Client: I want to learn what makes a nanobody better against one target, a GatB/YqeY domain-containing protein from Erysipelotrichaceae. Here are the two sequences we start from.

Target, GatB/YqeY domain-containing protein: MSFLDTLRKDKMEALKNKDTVKNGVCSLLISAIALKEKEGHAELSDDEAMSYVQKELKQTKEALSLTPADRMDLIEETKRKIEILEAYLPKQMSADELRAAILEILEEKQLERSNKSKGILIKETLARYPGKTDGKAVNQALAQLLK

Starting nanobody, 126 residues: QVQLVESGGGLVQAGDSLRLSCAASGRTDDIMAIAWFRQAPGKEREFVAAIEWYLDTTYYADSVRGRFTISKDNAKNTVNLRMNSLKSEDTAIYYCAADTNDDFDFSRNAKEYDYWGQGTQVTVSS

The predicted pose of the binder on its target:
Amino acid sequence: MSFLDTLRKDKMEALKNKDTVKNGVCSLLISAIALKEKEGHAELSDDEAMSYVQKELKQTKEALSLTPADRMDLIEETKRKIEILEAYLPKQMSADELRAAILEILEEKQLERSNKSKGILIKETLARYPGKTDGKAVNQALAQLLK
Amino acid sequence: QVQLVESGGGLVQAGDSLRLSCAASGRTDDIMAIAWFRQAPGKEREFVAAIEWYLDTTYYADSVRGRFTISKDNAKNTVNLRMNSLKSEDTAIYYCAADTNDDFDFSRNAKEYDYWGQGTQVTVSS
């Protein structure tokens, strides 16, 4: 069962359970993935589709930070969206796991252990571990390694 | 320690296209994202578009989606905003901004950006 199939199943279950927030999140993700497949004339892999979960999670966290503090209804709904989106992501890598992964990439690619390699390391780490980390975590691990 | 210089603004007619550039210098290795904001007279500064510096992922405000394209020229450390089908409501001072935080997540909030250019005027006449 593909990730997109899982989203479609979860959308129908949410509808049956009258979980309008989860139904909406699933609908949004399905639409975003379907639009990208139409534009590229090709099915996305599960890893590529997972990147849309990460993008939506980033945008939803931003919406939370901009929500007025006296709008508790919107704050609670947005927090629920974040929980739903995070449940679709795999277990997150620890700082130690990230540092080990970055060191492996440095060795494999014969890269200088300096800020000159930062862009390549960020790109490669995120490409190898889709959904398991994000740019903030990778950058924090890099800051410790490149001191 | 990051300097940003905008260029490419001007006076154009509705329906025209215009290309803004944001040249980054200084500690550009520290940049995590570049965003364009705009401010019309009497209004608050609003988000227009952003690009993640290393990942090239792009983001757009709904009001410009489909008309504006943000891109990065790695060789020149320059971020470009190509603005097509310009409308009078696009009239504003356009600012580029850089986020250098080590805890960066993409943000539409101007307060999350550490460095700002001085702005370039875009005026769209009907």

How does the starting design sit on the target?

Consultant: The model doesn't settle on a position for it, so there are no contacts I can describe with confidence. Everything here, structures and outcomes alike, is a computed prediction; nothing has been measured, and whether any of these designs binds is unknown. I number residues sequentially along each chain, not by an antibody scheme. Each candidate is compared with the best design so far, and replaces it only if it ranks better.

Client: The first candidate is D29P/D105A, one substitution in CDR1 and one in CDR3. What happens?

Consultant: It ranks about the same, so the starting design stays. Both substitutions remove a negative charge from the binder, but neither version has a dependable modelled position. The contacts therefore can't say what either residue does.

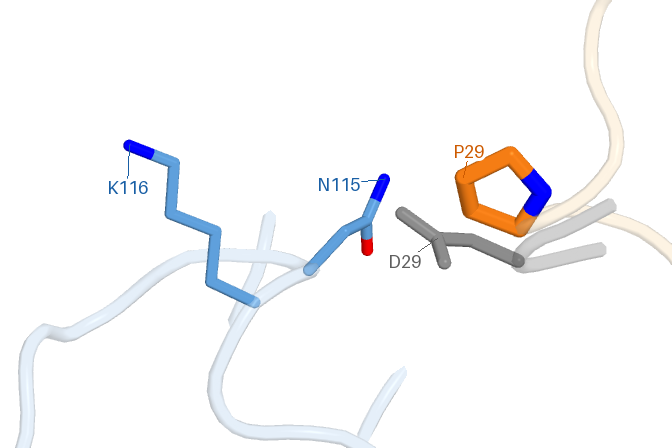
Close-up of D29P near target residues N115 and K116, with the old side chain in gray, the new one in orange and the target's residues in blue. Each close-up shows one of several predicted models, with close polar atoms joined by dashes; only those that persist from model to model count as bonds in the text.

Client: Next is D105A/E112G, both in CDR3. Does D105A do any more in this company?

Consultant: This candidate ranks better and becomes the best design so far. The binder's G112 now lies lightly against the target's E62, while A105 has no steady contact. Losing an acidic side chain near acidic E62 may ease repulsion, though that is an inference from very thin contacts. The two substitutions arrive together, so neither can claim the gain.

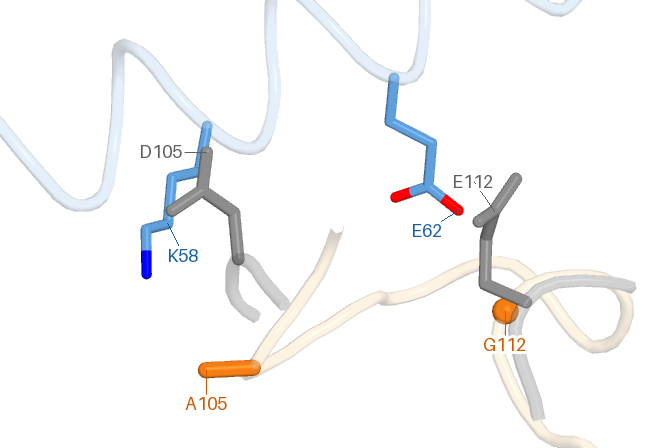
Close-up of D105A/E112G near target residues K58 and E62.

Client: Now T57I/S107N, one in CDR2 and one in CDR3. What do those positions do beforehand?

Consultant: The pair is predicted to weaken binding, so the best design so far is unchanged. Beforehand, the binder's T57 rests against the target's K55, and S107 hydrogen-bonds to E62. With I57 and N107, neither contact is modelled reliably. Asparagine can also hydrogen-bond, so polarity alone doesn't explain the loss at 107, and the pair doesn't show which change matters more.

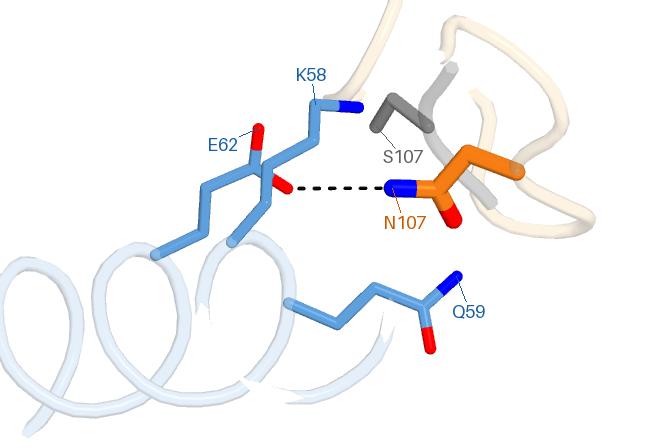
Close-up of S107N near target residues K58, Q59 and E62.

Client: The next candidate changes three CDR3 residues at once: D103M/F104I/F106P. How does it fare?

Consultant: It is predicted to strengthen binding by a large margin, and it becomes the best design so far. Before, the binder's D103 pairs its charge with the target's K136, F104 lies against E62, and F106 against Q59. Afterwards the whole pose shifts. M103 nestles among I122, G135, V138 and N139, while I104 reaches L126 and G135 and its backbone hydrogen-bonds to K58. P106 only grazes K58.

The new pose also brings in residues that weren't changed: D29 meets N115 and bonds through its backbone to K118, and Y54 covers K118. A likely reason is that greasy side chains suit the nonpolar patch around I122, L126 and V138 better than an aspartate does. The three changes can't be ranked against one another.

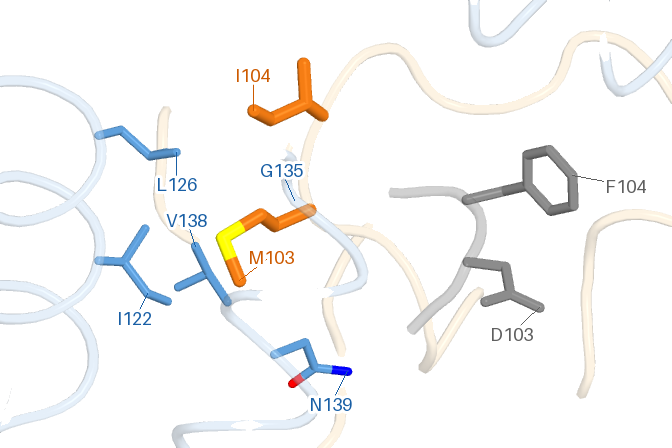
Close-up of D103M and F104I near target residues I122, L126, G135, V138 and N139.

Client: A105I/N109Q follows, again in CDR3. Is a bigger greasy residue at 105 useful?

Consultant: Not in this pairing: the candidate ranks far worse and is set aside. In the best design so far, the small A105 sits on the target's K55 and its backbone hydrogen-bonds to K58, while N109 rests on L66. With I105 and Q109, the model loses its grip on the interface. Isoleucine adds bulk beside a lysine without adding a polar group, which may be part of the problem, but N109Q could share the blame.

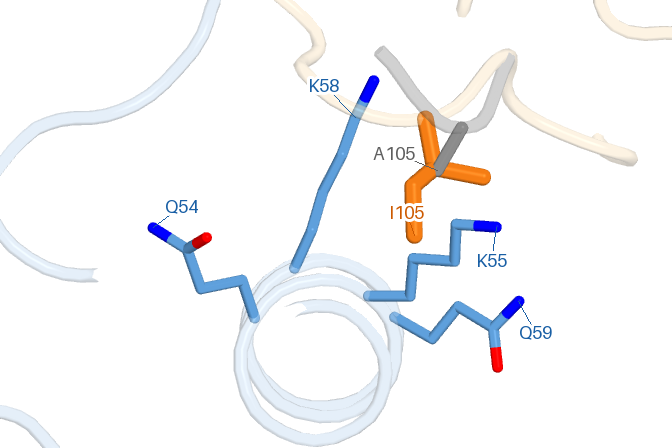
Close-up of A105I near target residues Q54, K55, K58 and Q59.

Client: Then Y54F/T100P/S107H, which spans CDR2 and CDR3. What changes at the interface?

Consultant: Surprisingly little, yet the candidate is predicted to diminish binding, and the best design so far stands. F54 still covers the target's K118, G119 and I122, as Y54 does. P100 keeps its backbone hydrogen bond to N139. H107 keeps the bond to E62 and adds contact with it, and the backbone of N109 gains a bond to E62 as well. These contacts don't explain the drop, and none of the three changes can be singled out.

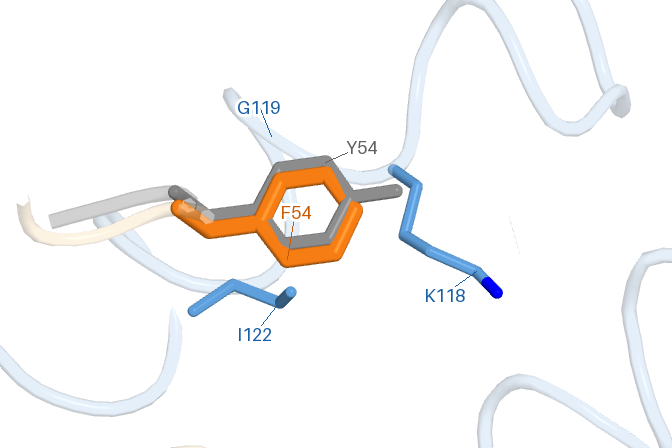
Close-up of Y54F near target residues K118, G119 and I122.

Client: What about D102N/R108Y/K111Q, three more CDR3 substitutions?

Consultant: This one is predicted to destabilize the complex severely, so it isn't kept. The residue with most to lose is the binder's D102. It forms a salt bridge with the target's K58, hydrogen-bonds to the backbone of K136, and lies against K58, G135 and K136. R108 and K111 make only slight contact, with E62 and L66. None of this survives reliably in the model. Asparagine is close to aspartate in size but carries no charge, so the lost pairing with K58 is a plausible cause, with two other changes in the mix.

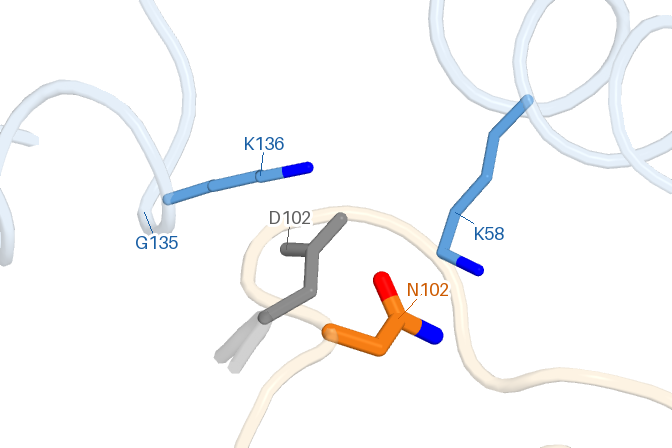
Close-up of D102N near target residues K58, G135 and K136.

Client: D30W/Y54K comes next, in CDR1 and CDR2. Can position 54 take a lysine?

Consultant: The pair ranks far worse, and the best design so far remains in place. The binder's Y54 spreads over the target's K118, G119 and I122, whereas D30 only brushes K118. After the change, neither position has a trustworthy contact. K54 would bring a positive charge towards K118, which is also positive, and would give up the aromatic ring. That fits the result, although D30W may contribute.

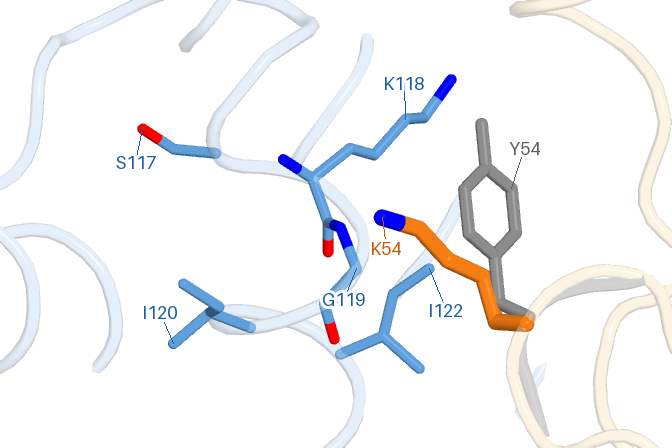
Close-up of Y54K near target residues S117, K118, G119, I120 and I122.

Client: Y54K returns with a different partner in Y54K/N101I. Does the company matter?

Consultant: The outcome is again a large predicted loss of binding, and the candidate is dropped. Y54's cover over K118, G119 and I122 is gone, and so is the hydrogen bond from the binder's N101 backbone to the target's N139. Repulsion between K54 and K118 remains a reasonable inference. Seeing the same lysine in two failing pairs strengthens the suspicion without isolating it.

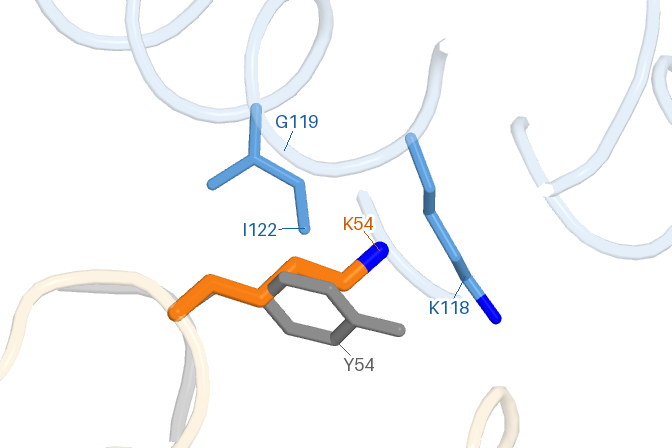
Close-up of Y54K near target residues K118, G119 and I122.

Client: Now D29S/P106Y, which pairs CDR1 with CDR3. What does the model show?

Consultant: It is predicted to weaken binding greatly, so nothing is adopted. D29 had rested on the target's N115 and bonded through its backbone to K118; S29 only skims K118. Y106 does gain contacts, a backbone hydrogen bond to K58 and a place against Q59, and the binder's Y59 now meets K55. But the pose shifts, and the backbone bonds from T100 and N101 to N139 disappear, along with D102's contact with G135. The larger residue at 106 may push the loop out of place, though the pair can't prove it.

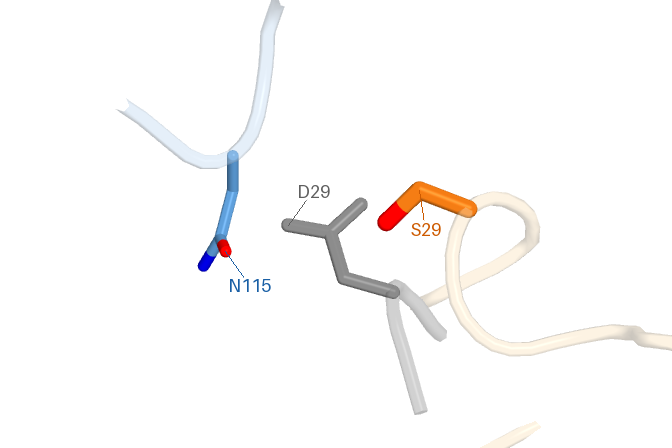
Close-up of D29S near target residue N115.

Client: D29P/A105Y is next. Proline has been tried at 29 before; what happens with tyrosine at 105?

Consultant: This candidate ranks better and is the new best design so far. P29 keeps both contacts that D29 had, with N115 and K118. Y105 keeps A105's place against K55 and its backbone bond to K58, then adds contact with Q54 and a side-chain hydrogen bond to the backbone of S51. A large side chain that is both aromatic and polar seems to suit this stretch, and the added contacts are all at 105. Still, the two changes aren't tested apart.

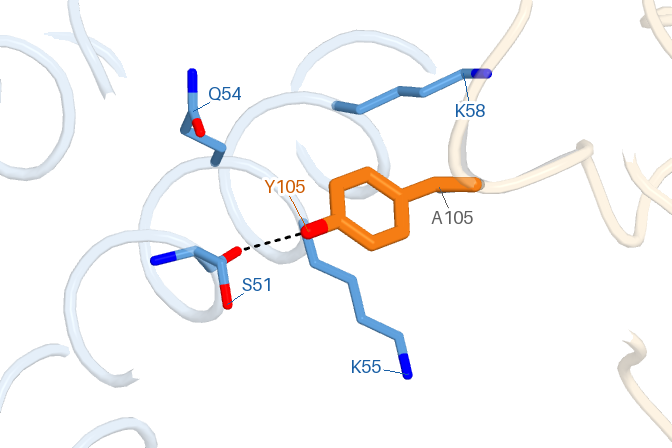
Close-up of A105Y near target residues S51, Q54, K55 and K58.

Client: Then P29D/D102W/Y105S, which puts the aspartate back at 29. How does that compare?

Consultant: It ranks far worse, and the best design so far holds. No dependable contact remains at any of the three positions. D29 served well enough in an earlier best design, so it is the less likely culprit. Tryptophan at 102 can't replace the negative charge facing the target's K58, and S105 is too small to cover what Y105 covers. Either could account for the fall.

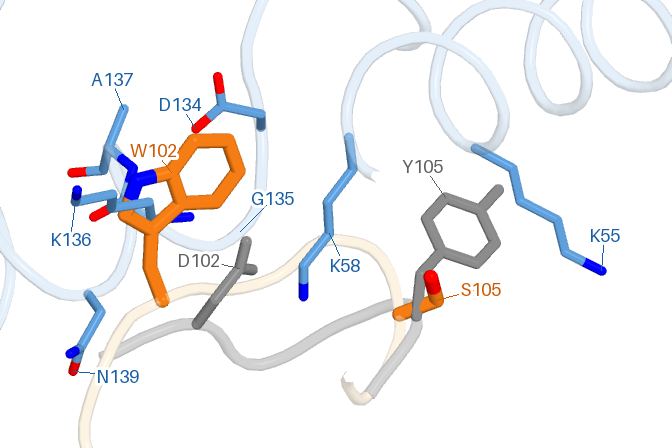
Close-up of D102W and Y105S near target residues K55, K58, D134, G135, K136, A137 and N139.

Client: And P29A/Y105I/P106H?

Consultant: Binding is predicted to be far weaker, so this candidate isn't taken up. A29 keeps the backbone bond to K118 but no longer meets N115. I105 leaves S51, Q54, K55 and K58 and ends up against K136, while H106 just touches E62. The pose moves, costing L55 its contact with I122, T100 its bond to N139 and D102 its contact with G135. Isoleucine lacks the polar group that lets tyrosine bond to S51, one probable factor among three changes.

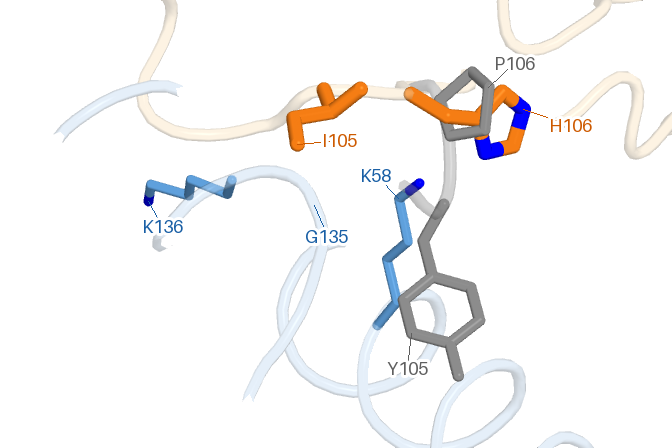
Close-up of Y105I and P106H near target residues K58, G135 and K136.

Client: D102W/M103F alters two neighbours in CDR3. Does extra aromatic bulk help there?

Consultant: No, the pair is predicted to destabilize the complex by a wide margin, and it is discarded. D102's charged link to K58 and its bond to the backbone of K136 are lost, as is M103's contact with I122, G135, V138 and N139. The missing negative charge at 102 is the simplest explanation. Whether F103 would be tolerated alone stays open.

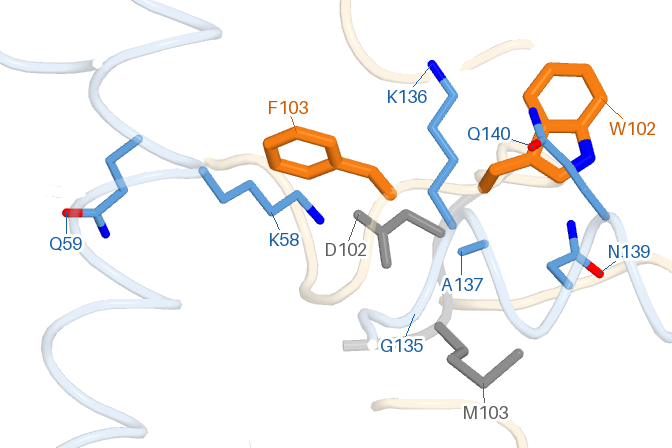
Close-up of D102W and M103F near target residues K58, Q59, G135, K136, A137, N139 and Q140.

Client: M32L/L55I looks mild, swapping one greasy residue for another in CDR1 and CDR2. Is it?

Consultant: Not by the predictions: it ranks far worse and is left out. L32 still meets the target's N139, just as M32 does. L55, however, touches I122, K123 and L126, and I55 keeps only K123. Leucine and isoleucine have the same size and similar greasiness, so the different branching of the side chain may be what costs the contacts. The drop is large for such a modest change, and M32L isn't ruled out.

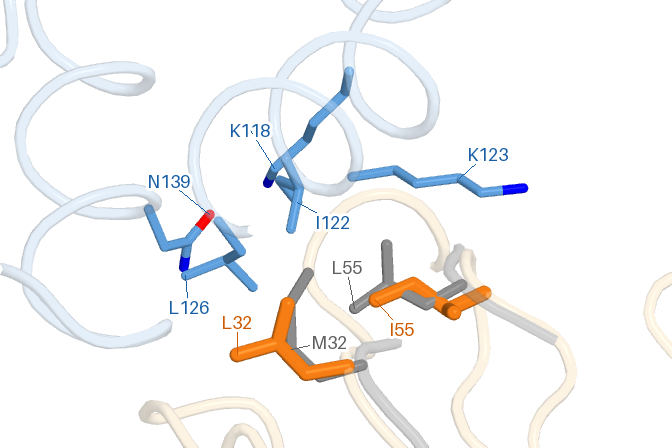
Close-up of M32L and L55I near target residues K118, I122, K123, L126 and N139.

Client: L55V/Y105S tests 55 again, with serine at 105. What is the verdict?

Consultant: Binding is predicted to diminish sharply, and the best design so far is retained. The contacts of L55 with I122, K123 and L126, and those of Y105 with S51, Q54, K55 and K58, are no longer modelled with any certainty. Both replacements are smaller, so each probably covers less of the target. Their shares can't be separated.

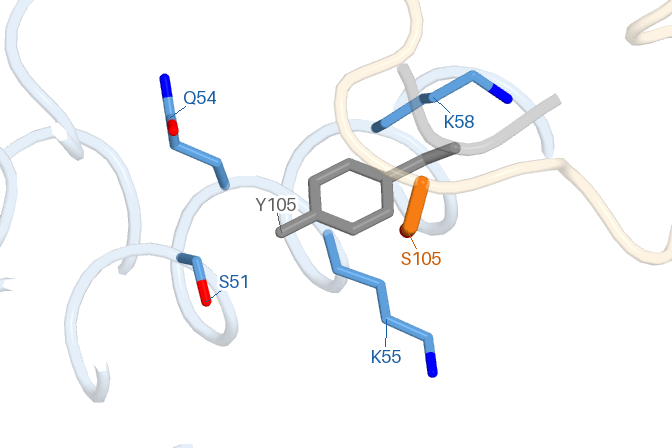
Close-up of Y105S near target residues S51, Q54, K55 and K58.

Client: And D102T/I104V?

Consultant: That too ranks far worse and is rejected. Threonine is polar but uncharged, so it can't form D102's salt bridge with K58. I104 contributes a backbone hydrogen bond to K58, which also drops out of the confident picture. Valine is only slightly smaller than isoleucine, which makes the lost charge the likelier cause, though not a proven one.

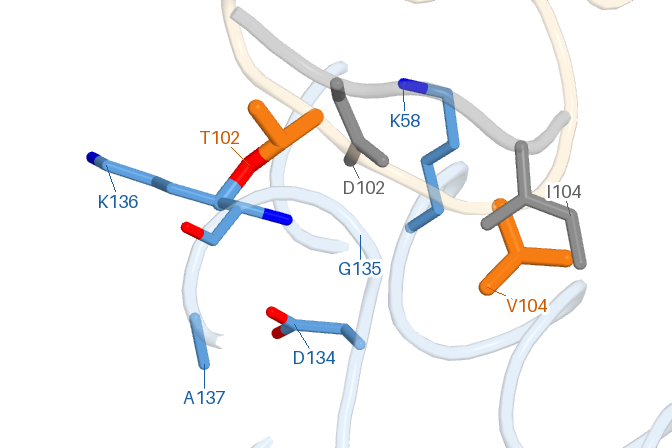
Close-up of D102T and I104V near target residues K58, D134, G135, K136 and A137.

Client: Which design stands at the end, and how does it differ from the start?

Consultant: The overall best is the one that took up D29P/A105Y. Relative to the start it carries D29P, D103M, F104I, D105Y, F106P and E112G. It ranks far better than the starting design, and its modelled interface is confident.

Overall best nanobody: QVQLVESGGGLVQAGDSLRLSCAASGRTPDIMAIAWFRQAPGKEREFVAAIEWYLDTTYYADSVRGRFTISKDNAKNTVNLRMNSLKSEDTAIYYCAADTNDMIYPSRNAKGYDYWGQGTQVTVSS

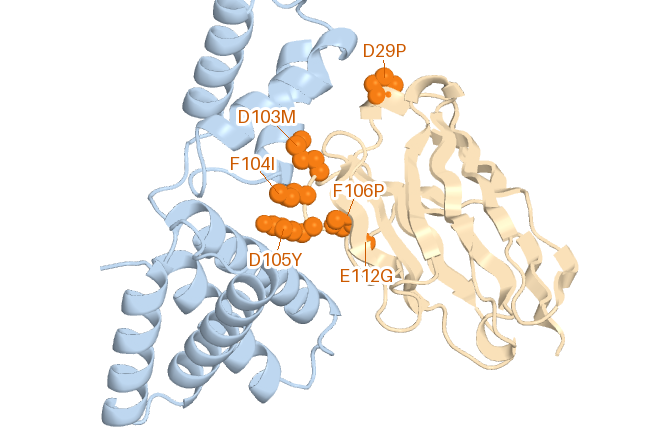
The whole complex of the overall best design, with the target in pale blue, the binder in pale orange and the side chains that differ from the start as orange spheres.

Client: So what does this target want from a binder?

Consultant: The predictions favor a binder that meets its helices with a few greasy side chains, one well-placed negative charge and a tyrosine on either side. At 102, they favor aspartate, facing K58 and K136; asparagine, tryptophan and threonine all appear in candidates that fall far behind, always with other changes. At 103, methionine suits the patch formed by I122, G135, V138 and N139. At 55, leucine reaches I122, K123 and L126, and both isoleucine and valine coincide with large losses.

At 54, keep an aromatic residue over K118, G119 and I122, and avoid lysine. Phenylalanine holds the same contacts, but its candidate still ranks worse. At 105, tyrosine looks best, alanine is workable, and isoleucine and serine appear only in failing combinations. Position 29 accepts aspartate or proline, while serine and alanine lose contact with N115 there. Proline at 106 belongs to the best design, and tyrosine or histidine there comes with a shifted pose. Serine at 107 bonds to E62, and neither asparagine nor histidine improves on it in company.

T100, N101 and I104 contribute through backbone hydrogen bonds, so the loop's shape matters as well as its side chains. Most of these lessons come from combined substitutions, so treat them as leads to test one at a time.